Researcher: The target is the fungal cellulose signaling related protein ooc1, or possibly one domain of it: MTFQHILVSLAALLAFSPTTQGYTTPCIYQEYKCGYALVTDNVYNNTELTDAVNKTTIIPPLSPIQLLQVLYRCEDVNGTLAGNSFCIAGCISMNGTEDDQCAL

The starting minibinder is: SEEEELRERMLRLIRRLRKIVEKHRDSLSEEERRKFDEMFDKLFKDPSSFFRRFFSPERFERILDYVENNPEKQRNLINVLLENYDEILQ

The two are predicted to dock like this:
Amino acid sequence: MTFQHILVSLAALLAFSPTTQGYTTPCIYQEYKCGYALVTDNVYNNTELTDAVNKTTIIPPLSPIQLLQVLYRCEDVNGTLAGNSFCIAGCISMNGTEDDQCAL
Amino acid sequence: SEEEELRERMLRLIRRLRKIVEKHRDSLSEEERRKFDEMFDKLFKDPSSFFRRFFSPERFERILDYVENNPEKQRNLINVLLENYDEILQ
């Protein structure tokens, strides 16, 4: 009996291993972060990035892939994003040591 | 020539992306693998169209550099590319 219980329990654990992506981790209030860093570090999705840029008229209409080169501001403690600027020369990630910025 | 160097840089970056996707191929469904095969066919045929949407190879290279040594970030990038599959193929 003991070995069967162990084997069934071990198999159940292996069968139920999660394969889902991680949950969205909120950005830090007031930080500026590149779209590609937000999706790869914090798991933000297209809808969240799109909503952020639609809050302003300063950023031109962009395709979903171009959202990766937008500089975002984290506007509240819940991790809500606002589009700050579209980085024509690209967005530079500072890897959390300081705010990200557009390349000049 | 500058034009030939630019084209070669574009192709190198597409190959870097392909290597990342190949590293994770075992975790992709058959449909997802088919989508990437189609994406890469288009990218290699007309790299200039793809890089116009990113404004330069430098911008795309920064994204690849950002994820280069982190399999979890690579997987997240792969998922973003799949989410934008239709746009990439336009």
């Amino acid at each position: 009996m003991t070995f069967q219980h162990i084997l069934v329990s071990l198999a159940a654990l292996l069968a139920f291993s999660p394969t889902t992506q991680g949950y969205t981790t909120p950005c830090i209030y007031q930080e500026y972060k590149c779209g590609y860093a937000l999706v790869t570090d914090n798991v933000y999705n297209n809808t969240e990035l799109t909503d952020a840029v639609n809050k302003t008229t300063i950023i031109p209409p962009l395709s979903p892939i171009q959202l990766l080169q937008v500089l975002y501001r984290c506007e509240d403690v819940n991790g809500t994003l606002a589009g700050n600027s579209f980085c024509i020369a690209g967005c530079i990630s500072m890897n959390g040591t300081e705010d990200d910025q557009c390349a000049l | 020539s500058e034009e030939e160097e630019l084209r070669e840089r574009m192709l190198r970056l597409i190959r870097r992306l392909r290597k990342i996707v190949e590293k994770h191929r075992d975790s992709l469904s058959e449909e997802e693998r088919r989508k990437f095969d189609e994406m890469f066919d288009k990218l290699f045929k007309d790299p200039s169209s793809f890089f116009r949407r990113f404004f330069s190879p430098e911008r795309f290279e920064r994204i690849l550099d950002y994820v280069e040594n982190n399999p979890e970030k690579q997987r997240n990038l792969i998922n973003v590319l799949l989410e934008n599959y239709d746009e990439i193929l336009q």

Where is the site?

Modeller: It spans the target's helices around Tyr36 to Asp41 and Pro64 to Gln69, plus the loop from Cys87 to Ser93. All structures and outcomes here are computed, and none has been measured.

Researcher: Binder Glu87, in helix 5, grazes target Ser63 and Pro64. Does E87K improve or spoil binding?

Modeller: It is predicted to spoil it. Lys87 rests against Pro64, and binder Phe54 reaches Ser63, which doesn't explain the drop. The starting design remains the parent, the best so far.

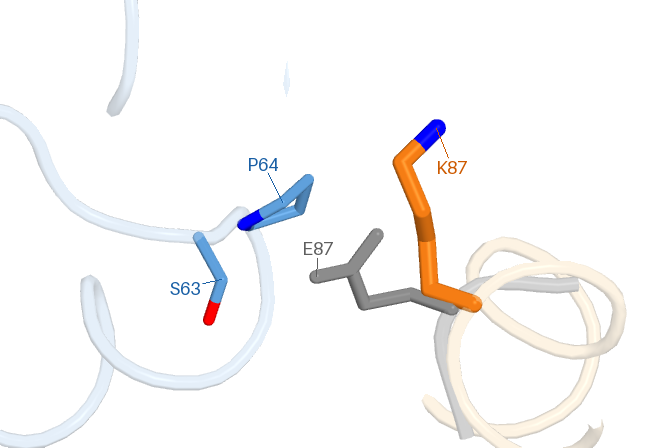
E87K beside target Ser63 and Pro64, with the old side chain gray, the new orange and target residues blue. Only one of the repeated predictions is pictured each time, with dashes for its possible hydrogen bonds; the description keeps to bonds found in a majority of the models.

Researcher: Binder Arg59, in helix 4, lies against target Gln69 and Ile88 to Gly90, hydrogen bonding to Gln69 and the Cys87 and Ile88 backbones. Binder loop residue Asn70 has no lasting contact. True or false: R59Q+N70D strengthens binding.

Modeller: True, predicted binding improves greatly, and this becomes the parent. Gln59 keeps those hydrogen bonds with less loop packing, Asp70 stays free, and binder Phe55 meets target Leu68. Glutamine may fit better, but either replacement could be responsible.

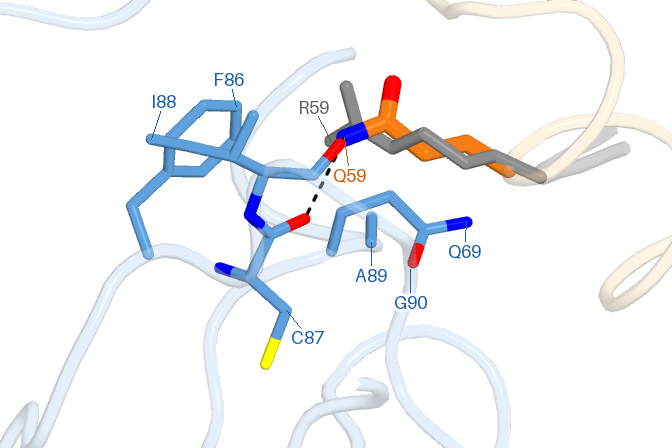
R59Q beside target Gln69 and Phe86 to Gly90.

Researcher: Binder Asn76, in helix 5, touches target Thr40 and hydrogen bonds to its backbone. Would you expect N76E to loosen the hold?

Modeller: Yes, the modelled hold loosens sharply, and no reliable placement emerges. Glutamate's side chain cannot donate a hydrogen bond and may repel target Asp41.

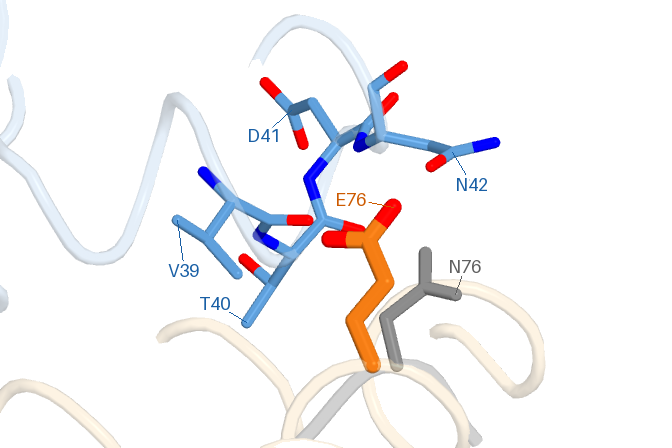
N76E overlaid on the parent's pose, near target Val39 to Asn42.

Researcher: Binder Tyr66, in helix 4, contacts target Tyr36, Ala37, Asp41 and Ser93, hydrogen bonding to Asp41. Binder Glu72, in helix 5, brushes target Thr40. Does binding survive Y66F+E72Q intact?

Modeller: No, it is predicted to weaken greatly. Phe66 keeps the packing without the hydrogen bond, and Gln72 has no stable contact. I suspect the missing hydroxyl, though this mutant doesn't isolate it.

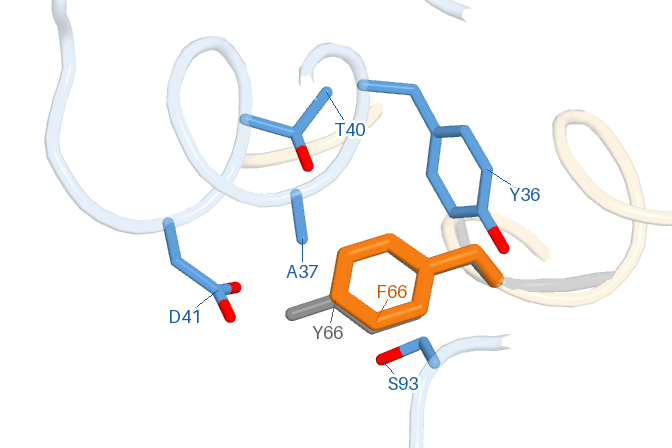
Y66F near target Tyr36 and Asp41, with the parent overlaid on the new pose.

Researcher: Binder Lys73, in helix 5, touches target Thr40 and forms a salt bridge with Asp41. Would K73N leave binding unaffected?

Modeller: No, computed binding drops steeply, leaving the placement uncertain. Asparagine is short and neutral, so losing the salt bridge is a likely cause.

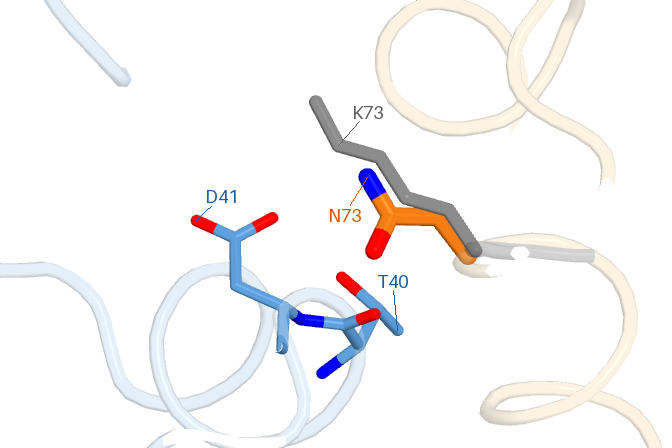
K73N overlaid on the parent's pose, near target Thr40 and Asp41.

Researcher: Binder Arg62, in helix 4, leans on target Gly90 and Ile92. Might the R62P mutant bind more poorly?

Modeller: No, it is expected to bind better and becomes the parent. Pro62 only skims target Tyr36, Cys91 and Ile92, while binder Gln59 gains packing against target Ile88. Removing a long side chain may let that loop settle.

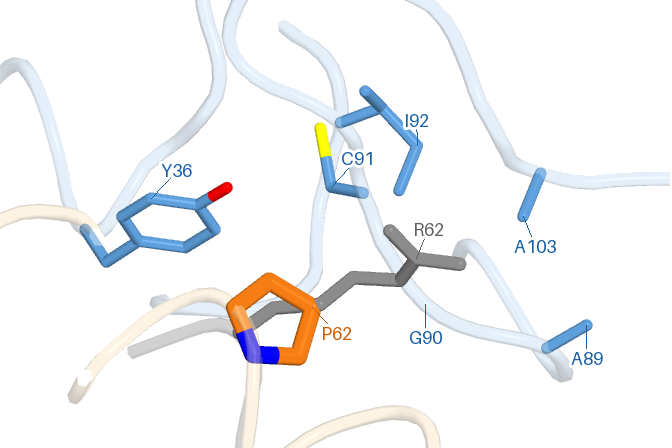
R62P beside target Tyr36 and Ala89 to Ile92.

Researcher: Binder loop residue Phe55 contacts target Ile65, Leu68 and Gln69. Does F55M help or harm binding?

Modeller: It helps in the prediction and is carried forward. Met55 keeps Ile65 and Gln69, and binder Phe54 gains a backbone hydrogen bond to target Gln66. A flexible hydrophobic side chain may give its neighbour room.

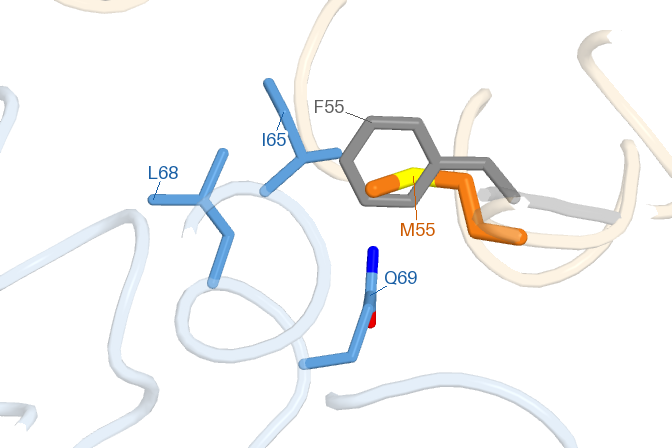
F55M beside target Ile65, Leu68 and Gln69.

Researcher: True or false: Y66L, replacing the binder tyrosine that bonds to target Asp41, strengthens binding.

Modeller: False, predicted binding gets weaker. Leu66 keeps target Tyr36 and Ala37 but loses Asp41 and Ser93, and binder Phe54 and Gln59 lose hydrogen bonding. Leucine probably supplies only the hydrophobic part of tyrosine's role.

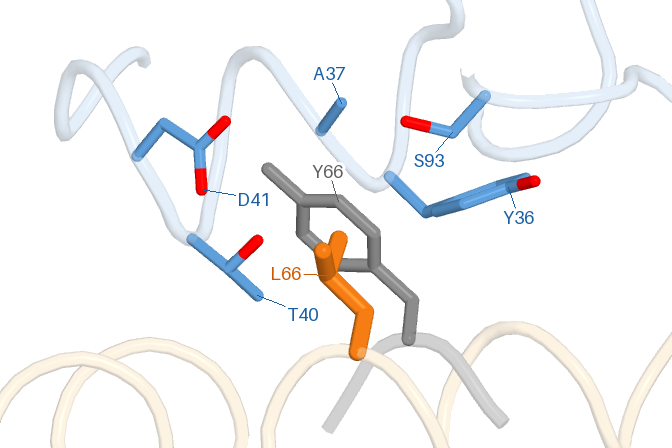
Y66L near target Tyr36, Ala37, Asp41 and Ser93.

Researcher: Would E72H, where the binder's glutamate brushes target Thr40, loosen the hold?

Modeller: No, the modelled hold is about the same, so the parent stays. His72 also just brushes Thr40, suggesting a peripheral position.

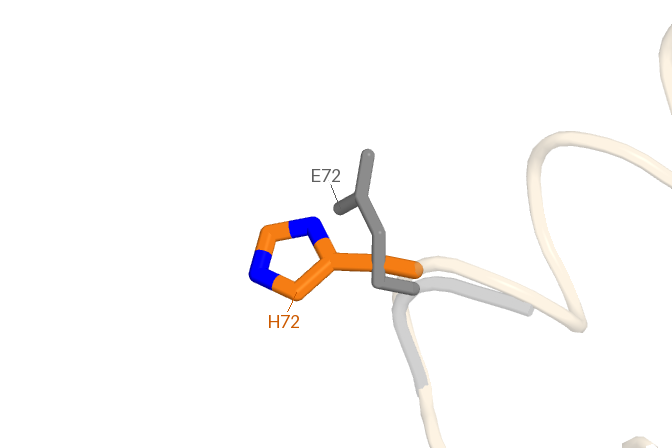
E72H, with no target residue close enough to draw.

Researcher: In binder helix 5, Leu77 grazes target Thr40, as Glu87 does Ser63 and Pro64. Does binding survive L77I+E87R intact?

Modeller: No, it is predicted to weaken, although Ile77 presses against Thr40, Arg87 against Pro64, and binder Pro62 against target Ile92. Together with E87K, this suggests positive charge at 87 is unhelpful, but Ile77 could contribute.

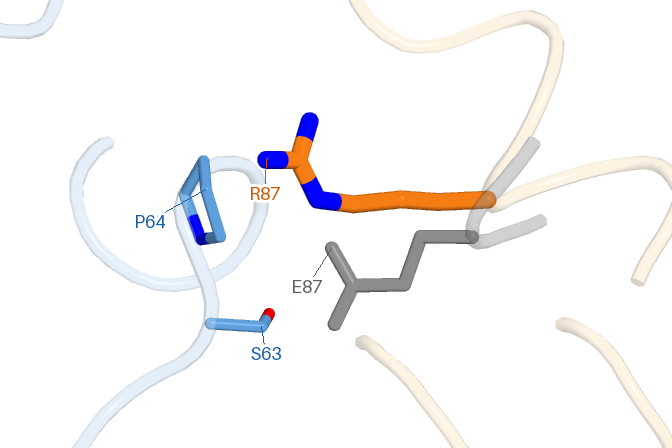
E87R beside target Ser63 and Pro64.

Researcher: Binder Leu6, in helix 1, has no lasting contact, while Gln59 bonds to target Gln69, Cys87 and Ile88. Would L6E+Q59N leave binding unaffected?

Modeller: No, computed binding drops. Asn59 trades the Cys87 backbone bond for one to target Gly90 and stops packing against Gln69 and Ile88. Shorter reach may be responsible, though Glu6, still off the interface, could disturb the fold.

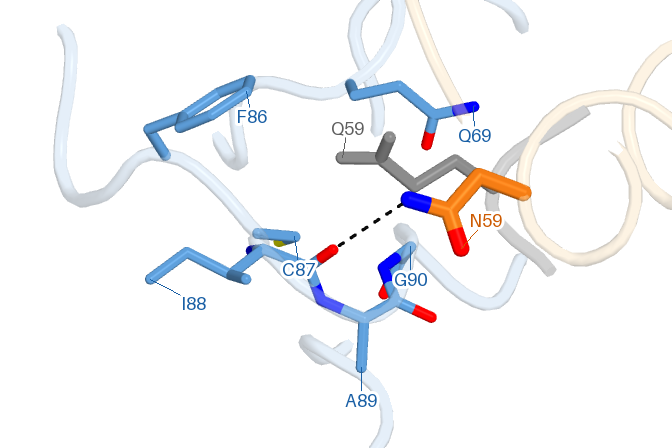
Q59N beside target Gln69 and Phe86 to Gly90.

Researcher: Binder Arg9, also in helix 1, makes no stable target contact. Might R9E bind more poorly?

Modeller: No, similar binding is expected, and the parent stays. Glu9 doesn't engage the target either, which probably explains the tolerance.

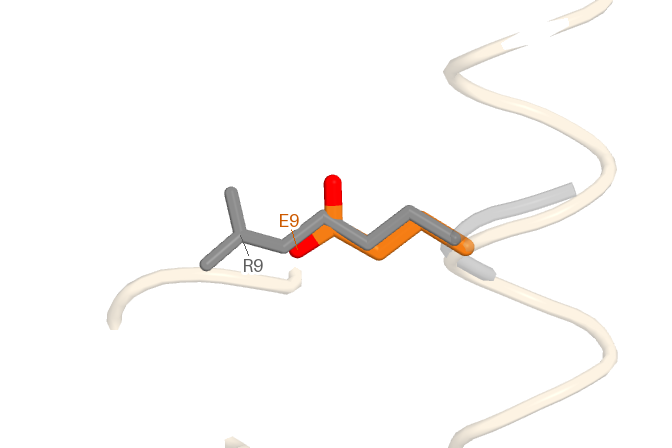
R9E, with no target residue near enough to show.

Researcher: Does Q59H, replacing the binder glutamine that grips the target loop's backbone, improve or spoil binding?

Modeller: It is predicted to spoil it badly. His59 bonds to the backbone of target Ala89 instead of Cys87 and Ile88, and binder Phe54 loses its hydrogen bond. The ring probably cannot reproduce the amide's geometry.

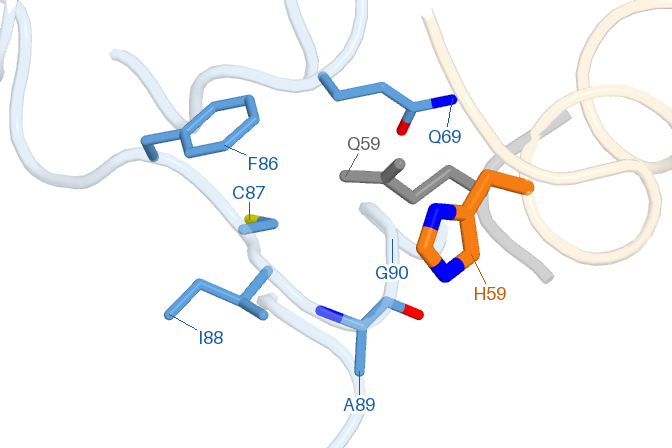
Q59H beside target Gln69 and Phe86 to Gly90.

Researcher: Binder Phe54, in helix 3, contacts target Ser63, Ile65 and Gln66, while Tyr66 bonds to target Asp41. True or false: F54W+Y66D strengthens binding.

Modeller: False, modelled binding is far weaker, with no dependable placement. Aspartate may repel Asp41 and tryptophan may crowd its site, but their effects can't be separated.

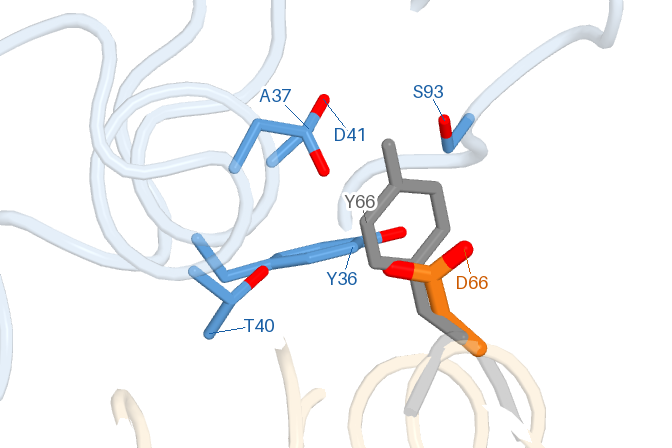
Y66D overlaid on the parent's pose, near target Tyr36 and Asp41.

Researcher: Would Y66M, removing the binder's ring from target Tyr36, Ala37, Asp41 and Ser93, loosen the hold?

Modeller: Yes, the predicted hold loosens greatly. Met66 keeps only Tyr36 and Ala37, and binder Phe54 and Gln59 lose contacts. As with leucine, the missing ring and hydroxyl probably matter.

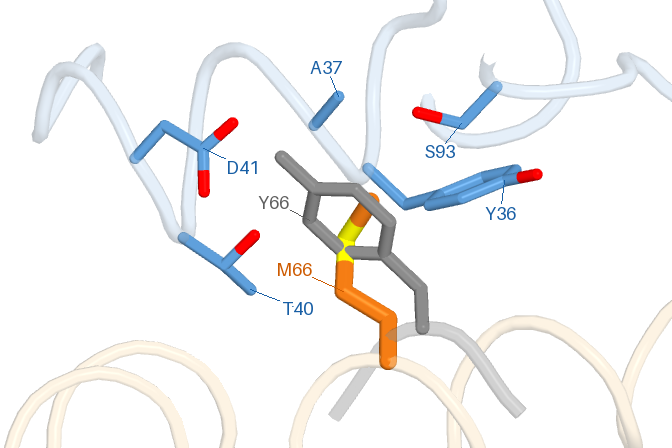
Y66M near target Tyr36, Ala37, Asp41 and Ser93.

Researcher: Y66K+E87K replaces that same tyrosine and the binder glutamate beside target Pro64. Does binding survive intact?

Modeller: No, computed binding weakens sharply. Lys66 forms a salt bridge with target Asp41 and a hydrogen bond to Ser93, and Lys87 meets Pro64, but binder Phe54 and Gln59 lose hydrogen bonding. Charge pairing seems a poor substitute for tyrosine, though E87K is also unfavorable alone.

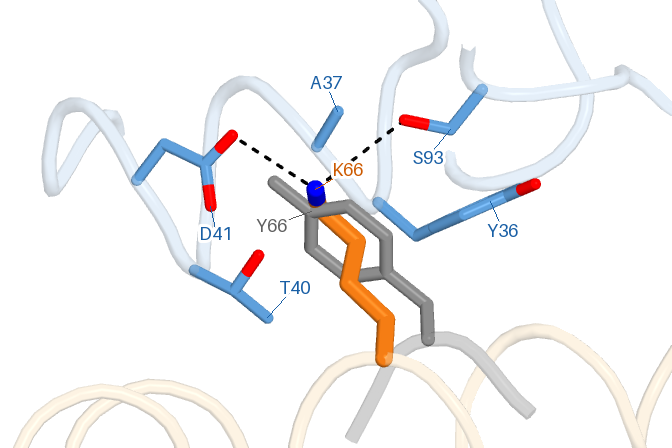
Y66K near target Tyr36, Ala37, Asp41 and Ser93.

Researcher: Which design is best overall?

Modeller: R59Q+N70D+R62P+F55M, with a confidently modelled interface and predicted binding far better than the start: SEEEELRERMLRLIRRLRKIVEKHRDSLSEEERRKFDEMFDKLFKDPSSFFRRFMSPEQFEPILDYVENDPEKQRNLINVLLENYDEILQ

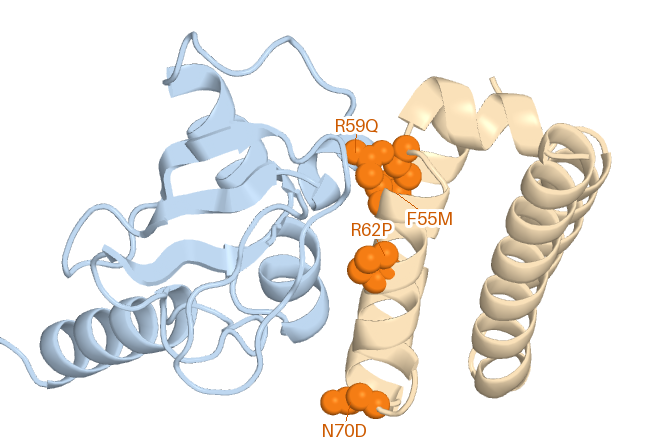
The final complex, with the target pale blue, the binder pale orange and side chains that differ from the start as orange spheres.

Researcher: What does this target want from a binder?

Modeller: The predictions favor binder Tyr66, Lys73 and Asn76 around target Thr40 and Asp41: a ring with a hydroxyl, a positive charge and a neutral hydrogen bond donor. They favor Gln59's long amide against the target loop's backbone, compact Pro62 nearby, and flexible, hydrophobic Met55 beside Phe54 on target Ile65. Binder Ile63, Val67, Asn84 and Ile88 add packing, though their alternatives are unexplored. The predictions argue against replacing Tyr66, neutralizing Lys73, or placing an acid at 76, histidine or probably asparagine at 59, or positive charge at 87.